Client: The target is a peptidase inhibitor I78 family protein from Rhodobacterales, possibly a single domain of it: MPDTPELCAAEEYQHYIGQPLARLDISTLPEPYRIIAPGMAVTLDHRPERLNISHDAQGIIRRITCG

My starting binder is a nanobody, numbered sequentially along its chain: QVQLVESGGGLVQTGGSLRLSCAASGRTDTISIMGWFRQAPGKEREFVSSIILILNKEFYANSVKGRFTISRDNAKNTVYLQMNSLKAEDTAVYYCAADDFATSRPYDPEEYDYWGQGTQVTVSS

The two are predicted to dock like this:
Amino acid sequence: MPDTPELCAAEEYQHYIGQPLARLDISTLPEPYRIIAPGMAVTLDHRPERLNISHDAQGIIRRITCG
Amino acid sequence: QVQLVESGGGLVQTGGSLRLSCAASGRTDTISIMGWFRQAPGKEREFVSSIILILNKEFYANSVKGRFTISRDNAKNTVYLQMNSLKAEDTAVYYCAADDFATSRPYDPEEYDYWGQGTQVTVSS
Repeated sequence: MPDTPELCAAEEYQHYIGQPLARLDISTLPEPYRIIAPGMAVTLDHRPERLNISHDAQGIIRRITCG
Repeated sequence: QVQLVESGGGLVQTGGSLRLSCAASGRTDTISIMGWFRQAPGKEREFVSSIILILNKEFYANSVKGRFTISRDNAKNTVYLQMNSLKAEDTAVYYCAADDFATSRPYDPEEYDYWGQGTQVTVSS
């Protein structure tokens, strides 16, 4: 059973920081991903293959990480 | 910390319409996705529709596409499911669901932490 986690492609998306989340076509994102509202606590576990996209209250992308 | 309360279920004839509502209360400022699932007797809970709130991005199961419309109230964390052209197979308990994260699997009930108690929709001939 392969369970080697794959690194997410967060480095490919860093140029989106500062842009509206709506400019990002979420249908093209590698899975798994999640979109995180401002002020949301980090989850209890870290998944290196999961792409996290954090935005502010105006919908502007502020952080793109793996975890 | 988040409570979901559904309303609007009932008995309706085939071809009819119903509008379901789901009001979220509690700590709702972190909710990223809200949606609807349904469960008919003897079947597993199945995805109906959901919406990513910041984007107003809607998702629909193929079985309801074109007949059901999800929408939200911009001023509060309330979502609606407008159900048109109802069929007998739409008979089910409809559950509102929500989560702090809008994940890549909006159709998977395991991705949702918050659930309502359900509202019965019955479609008769």

Where does it sit?

Consultant: Its CDR loops cover the target's strand from Tyr33 to Ile36 and the nearby loop residues Glu31, Pro32, Ala37, Pro38 and Met40. The site extends to helical Leu21, Ala22 and Ile26, and to His55, Ala57 and Gly59. All structures and binding effects here are computed, not measured.

Client: Take Asp100Phe, in the binder's CDR3. The aspartate lies against target Met40.

Consultant: It is predicted to be beneficial, and becomes the template for further edits. Phe100 keeps that contact, while binder Phe101 loses its own with Met40. An aromatic ring probably suits methionine's greasy side chain better than a carboxylate does.

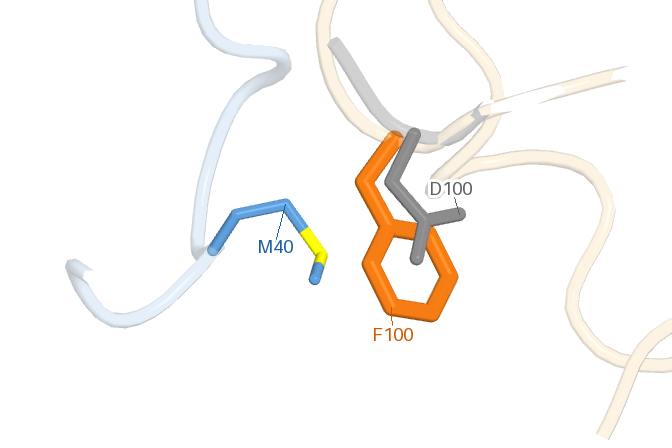
Asp100Phe beside Met40, with the old side chain gray, the new one orange and target residues blue. Only one of the repeated predictions is pictured each time, with dashes for its possible hydrogen bonds; the text goes by what most predictions agree on, which may be fewer bonds.

Client: What about Ala102Phe? This CDR3 alanine has a backbone-to-backbone hydrogen bond with target Ile35.

Consultant: The mutant ranks far lower, with no reliable docking. Where backbones pair so closely, there may be no room for a ring.

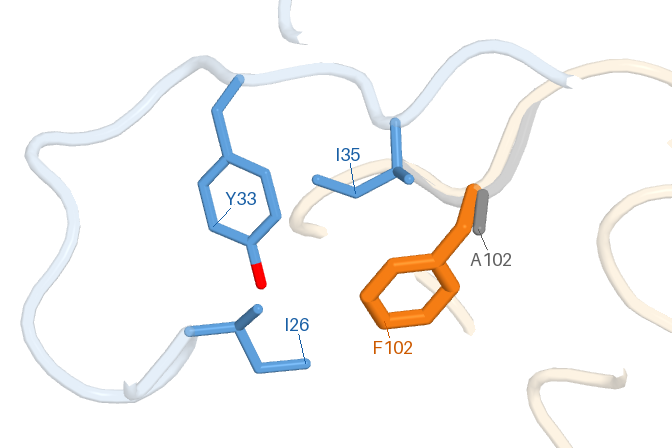
Ala102Phe with target Ile26, Tyr33 and Ile35.

Client: Suppose Phe101Leu and Thr103Lys come together in CDR3. Phe101 touches target Arg34, Ile36 and Thr43, and Thr103 touches Arg34.

Consultant: That pair comes out far behind in the prediction. Leu101 retains only Ile36, Lys103 just grazes Tyr33 and Arg34, and binder Ser32 loses its hydrogen bond to the target's Ala37 backbone. Reduced packing or a positive charge near Arg34 could be responsible, but the edits cannot be separated.

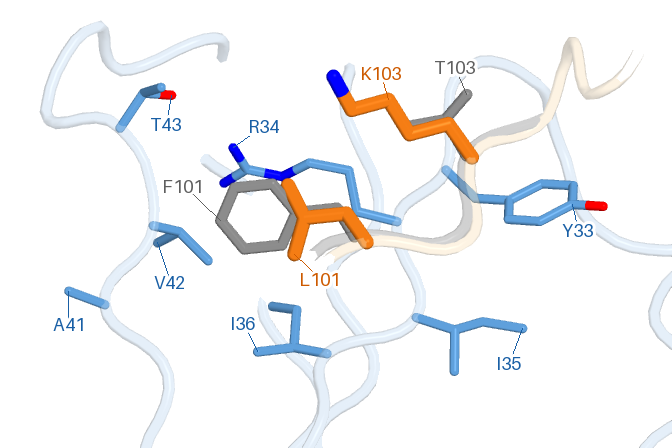
Phe101Leu and Thr103Lys with target Tyr33, Arg34, Ile36 and Thr43.

Client: In CDR2, Ile54 rests on target His55 and Gly59. How does Ile54Tyr fare?

Consultant: It is predicted to be neutral, so the template stands. Tyr54 keeps His55 and trades Gly59 for Pro38. Binder Lys57 also meets target Ile26, and binder Phe100 pairs backbones with Ala37. Another large, mostly nonpolar residue apparently serves equally well.

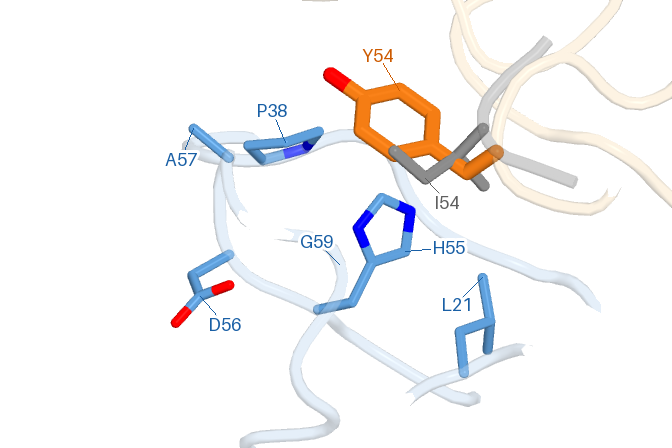
Ile54Tyr with target Pro38, His55 and Gly59.

Client: And Ser32Thr in CDR1, where serine hydrogen-bonds to the backbone of target Ala37?

Consultant: That mutant is inferior by the score. Thr32 keeps the bond and adds packing against Ile35, so the contacts do not explain the loss. Branching next to the backbone may be awkward here.

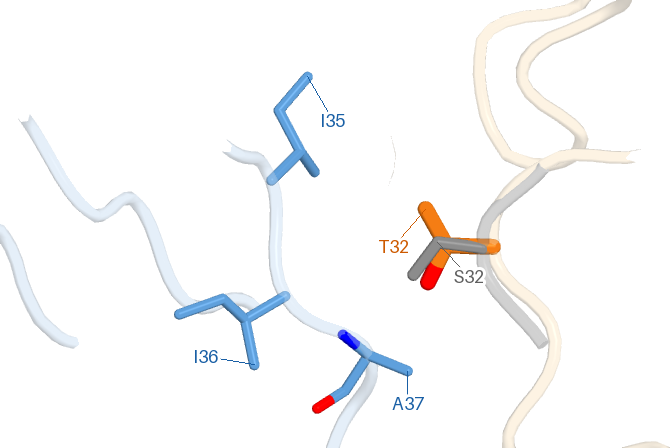
Ser32Thr with target Ile35, Ile36 and Ala37.

Client: Thr30, also in CDR1, leans on target Met40. What does Thr30Asn do?

Consultant: It ranks about level with the template. Asn30 still touches Met40 and adds a hydrogen bond to the Pro38 backbone. Such a bond may merely replace one to water.

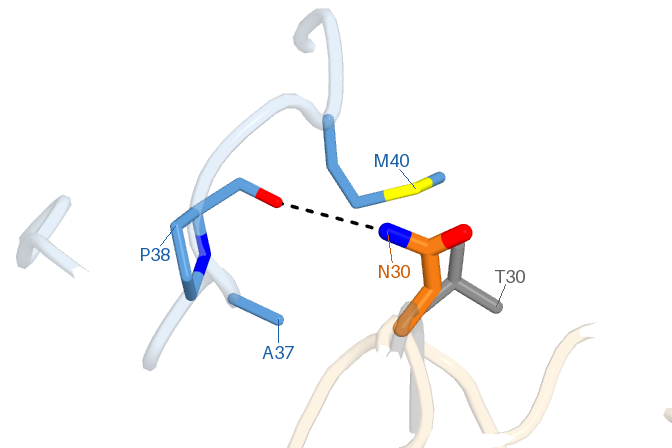
Thr30Asn with target Ala37, Pro38 and Met40.

Client: How about Ile52Ser? That CDR2 isoleucine only brushes target Ile26 and Ile35.

Consultant: It is predicted to be very harmful, and the model finds no convincing complex. Despite its light contact, Ile52 may shield those hydrophobic residues or brace its own loop, which a small polar serine would do poorly.

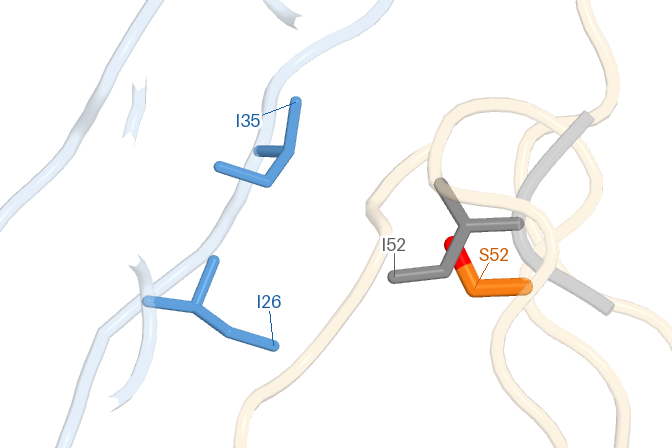
Ile52Ser with target Ile26 and Ile35.

Client: Lys57 in CDR2 hardly reaches target Ile26. What happens with Lys57Tyr?

Consultant: The edit is predicted to be harmless, without gain. Tyr57 does settle against Ile26, but this contact seems to add little.

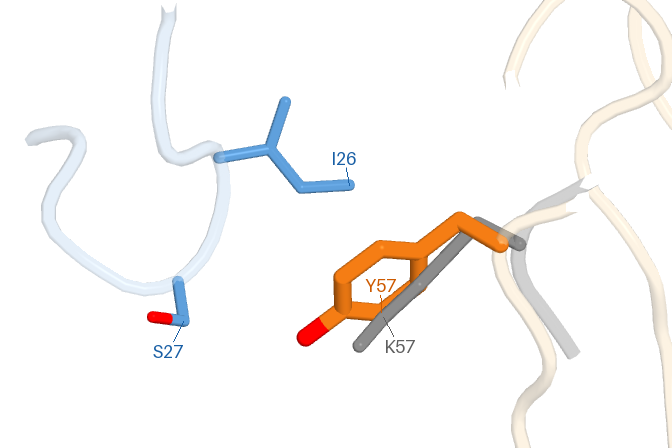
Lys57Tyr with target Ile26 and Ser27.

Client: Consider Ser104Thr in CDR3. Ser104 touches target Glu31 and Tyr33, and hydrogen-bonds to the Tyr33 backbone through both its backbone and its side chain.

Consultant: The mutant ranks much lower and has no dependable pose. Threonine keeps the hydroxyl, so the likely trouble is its extra methyl, branching right beside the paired backbones.

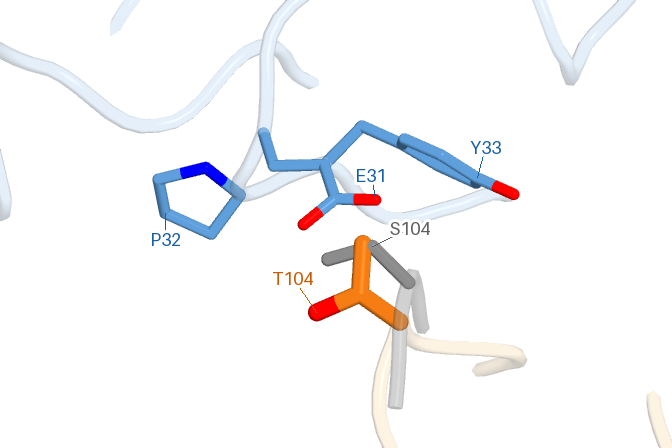
Ser104Thr with target Glu31, Pro32 and Tyr33.

Client: What if Phe100Glu accompanies Ala102Tyr? Phe100 covers target Met40, and Ala102 pairs with the Ile35 backbone.

Consultant: Together they are predicted to be strongly deleterious, leaving the placement uncertain. A ring at 102 already fares badly alone and could account for this. An acid at 100 may add to the cost, though this pair cannot show that.

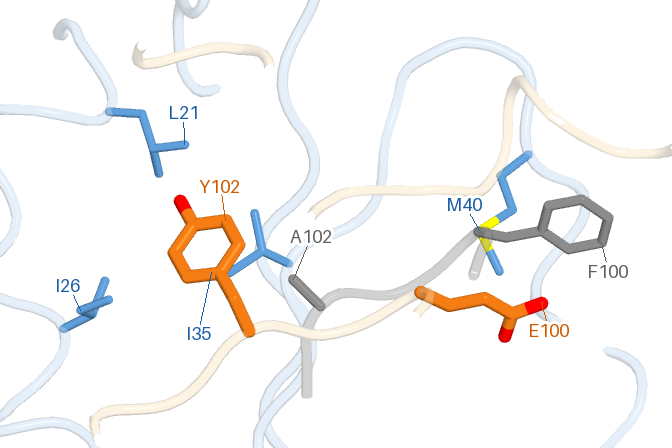
Phe100Glu and Ala102Tyr with target Leu21, Ile26, Ile35 and Met40.

Client: And Phe100Trp with Thr103Lys? The old residues touch target Met40 and Arg34, respectively.

Consultant: This mutant comes out behind in the prediction. Trp100 stays on Met40, while Lys103 makes only glancing contact with Tyr33 and Arg34. Both mutants carrying Lys103 lose ground, which casts suspicion on a positive charge there, but neither isolates it.

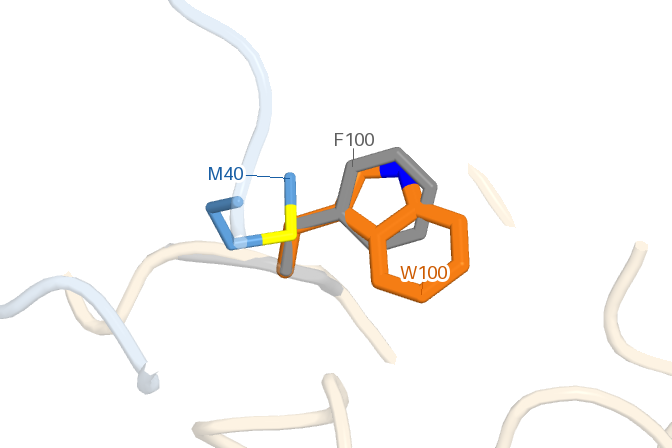
Phe100Trp with target Met40.

Client: What of Ser104Tyr, replacing the serine that touches target Glu31 and bonds to Tyr33?

Consultant: By the score, it is roughly equal to the template. Tyr104 keeps the backbone pairing, loses the side-chain hydrogen bond and adds packing on Pro32. Binder Ser32 gains a bond to the target's Ile35 backbone. Since a ring fits, threonine's problem looks like shape more than size.

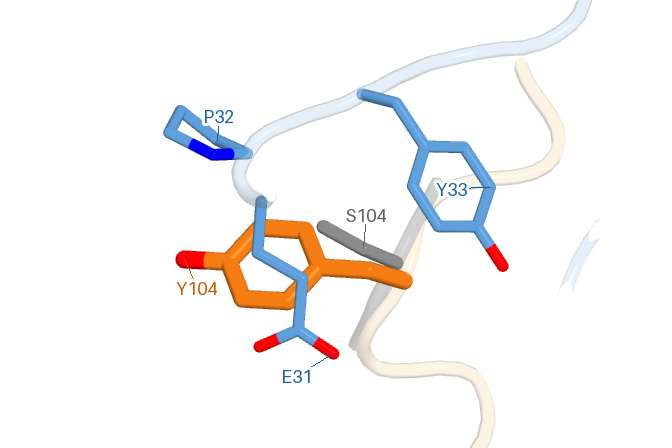
Ser104Tyr with target Glu31, Pro32 and Tyr33.

Client: Leu55 in CDR2 nestles against target Leu21, Ala22 and Ile26. How does Leu55Thr compare?

Consultant: It is far inferior by the score. Thr55 reaches only Leu21. This hydrophobic helical patch probably needs leucine's length and nonpolar surface.

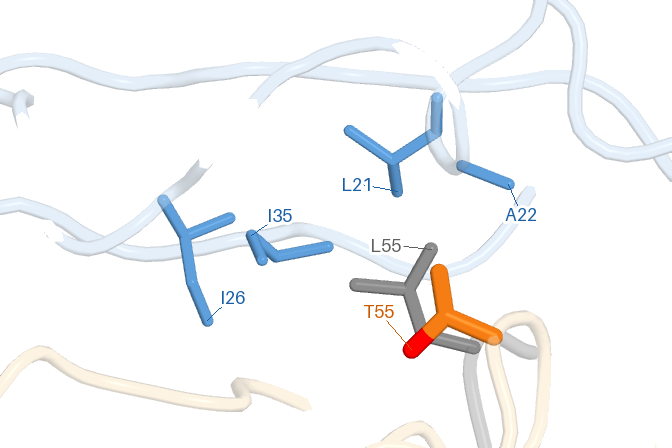
Leu55Thr with target Leu21, Ala22, Ile26 and Ile35.

Client: And Ser104Glu, at that same serine beside target Glu31 and Tyr33?

Consultant: This mutant ranks higher and takes over as the template. Glu104 lies along Glu31, Pro32 and Tyr33 and hydrogen-bonds to the Tyr33 backbone, although the backbone-to-backbone bond is gone. Binder Ser32 gains a bond to the target's Ile35 backbone, and binder Lys57 meets Ile26. The like charge of Glu31 is close, so the gain is hard to explain, but a flexible chain without early branching may fit well.

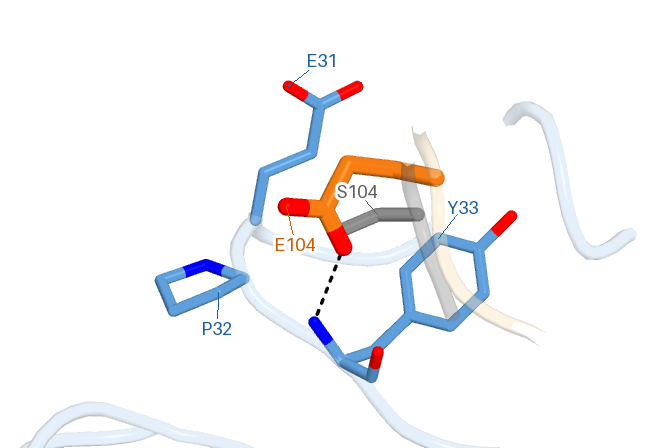
Ser104Glu with target Glu31, Pro32 and Tyr33.

Client: Asp29 in CDR1 skims target Ala37, Pro38 and Gly39. What does Asp29Lys bring?

Consultant: The prediction puts it far behind. Lys29 still skims Ala37 and Pro38, so direct contacts offer little explanation. Aspartate may help shape the loop.

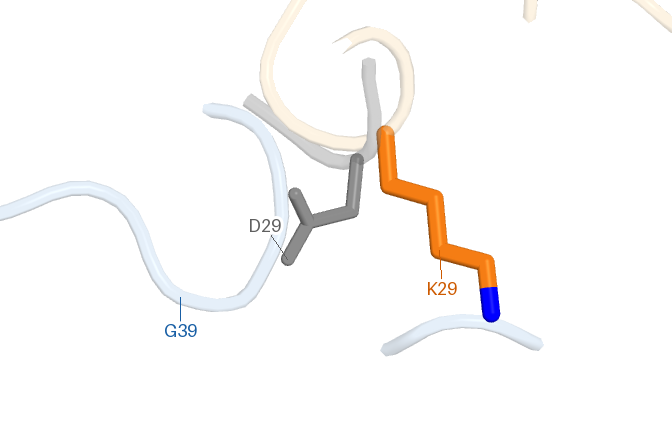
Asp29Lys with target Gly39.

Client: Take Ile31Asp with Phe101Asp. Ile31 in CDR1 lightly touches target Ala37, and Phe101 now contacts Arg34, Ile36 and Met40.

Consultant: The combination is predicted to be very harmful, with no trustworthy pose. Both edits replace hydrophobic side chains with charges, which could disrupt the interface or the loops themselves. Their shares are unknown.

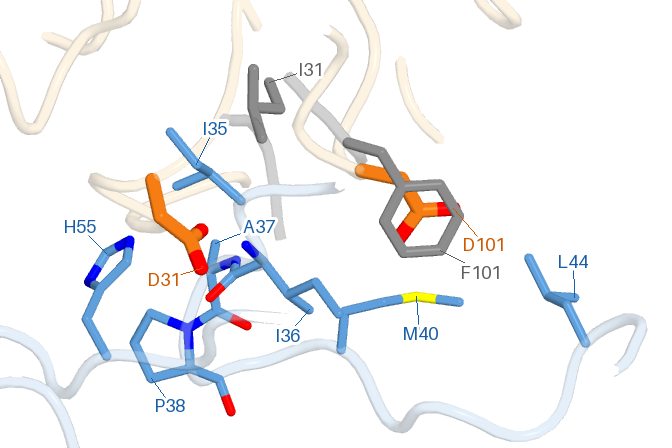
Ile31Asp and Phe101Asp laid onto the template's pose, with target Ile36, Ala37 and Met40.

Client: What about Glu110Lys, in CDR3? The glutamate has no consistent contact with the target.

Consultant: It is predicted to be neutral. Lysine makes no lasting contact either, so the charge reversal is probably too remote to matter.

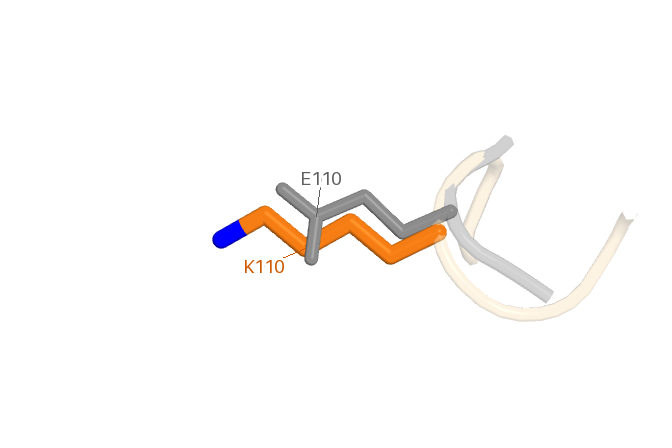
Glu110Lys, with no target residue close enough to be drawn.

Client: And Ile54Thr, at the residue resting on target His55 and Gly59?

Consultant: That ranks far lower, and no clear binding mode emerges. Threonine keeps isoleucine's branching but is smaller and more polar. With tyrosine tolerated, nonpolar bulk seems to be what counts.

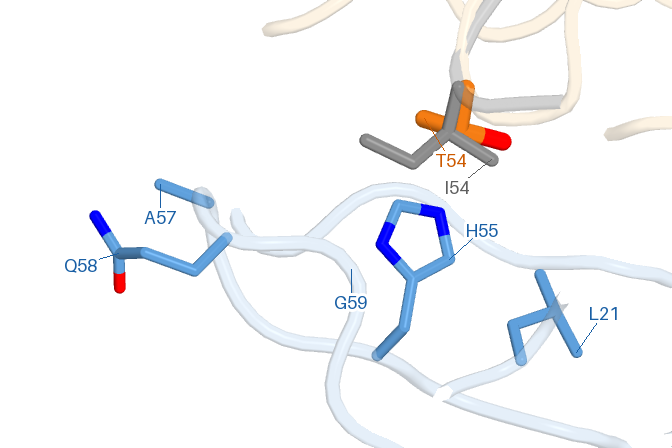
Ile54Thr laid onto the template's pose, with target Leu21, His55 and Gly59.

Client: How about Ser32Glu with Phe101Ile? Ser32 bonds to the backbone of target Ile35 and Ala37, and Phe101 touches Arg34, Ile36 and Met40.

Consultant: The pair is superior by the score and becomes the template. Glu32 keeps the Ala37 bond, loses the Ile35 bond, packs along Ile35, Ala37 and His55, and hydrogen-bonds to His55. Ile101 retains only Arg34. Binder Phe100 gains backbone pairing with Ala37, and binder Glu104 is no longer close to the charge of target Glu31. Glutamate's reach may help, but neither edit can be credited alone.

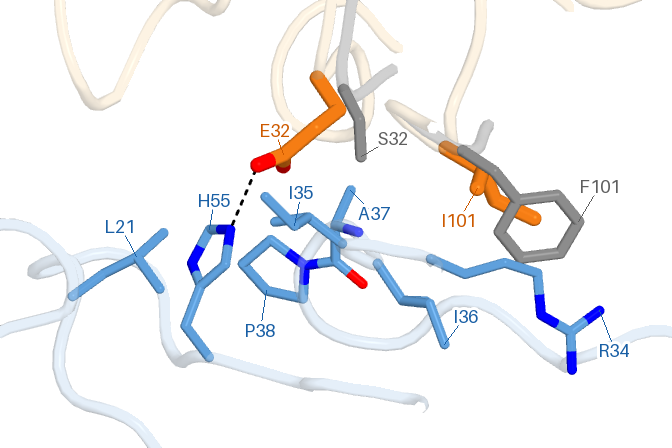
Ser32Glu and Phe101Ile with target Arg34, Ile35, Ile36, Ala37 and His55.

Client: Which design is best overall?

Consultant: The one carrying Ser32Glu, Asp100Phe, Phe101Ile and Ser104Glu. It ranks far higher than the start, and its predicted interface is confident: QVQLVESGGGLVQTGGSLRLSCAASGRTDTIEIMGWFRQAPGKEREFVSSIILILNKEFYANSVKGRFTISRDNAKNTVYLQMNSLKAEDTAVYYCAADFIATERPYDPEEYDYWGQGTQVTVSS

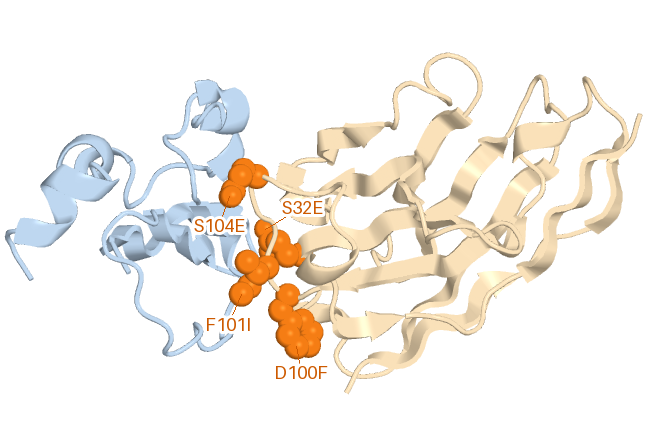
The final complex, with the target pale blue, the binder pale orange and side chains that differ from the start as orange spheres.

Client: So what does this target want from a binder?

Consultant: The predictions favor a CDR3 that follows the target's strand, with Phe100 covering Met40 and bonding to the Ala37 backbone, and a small Ala102 pairing with Ile35. At binder position 104, beside target Tyr33, glutamate does best, while serine and tyrosine are acceptable. Binder Glu32, reaching target Ala37 and His55, is favored together with Ile101 against Arg34.

In CDR2 they favor nonpolar bulk: isoleucine at 52, isoleucine or tyrosine at 54 against target His55, and leucine at 55 on Leu21, Ala22 and Ile26. Binder positions 30, 57 and 110 tolerate the alternatives tried.

They argue against a ring at binder position 102, threonine at 32 or 104, small polar residues at 52, 54 or 55, and lysine at 29. Lysine at 103 and aspartate at 31 or 101 are also suspect, though seen only in paired edits.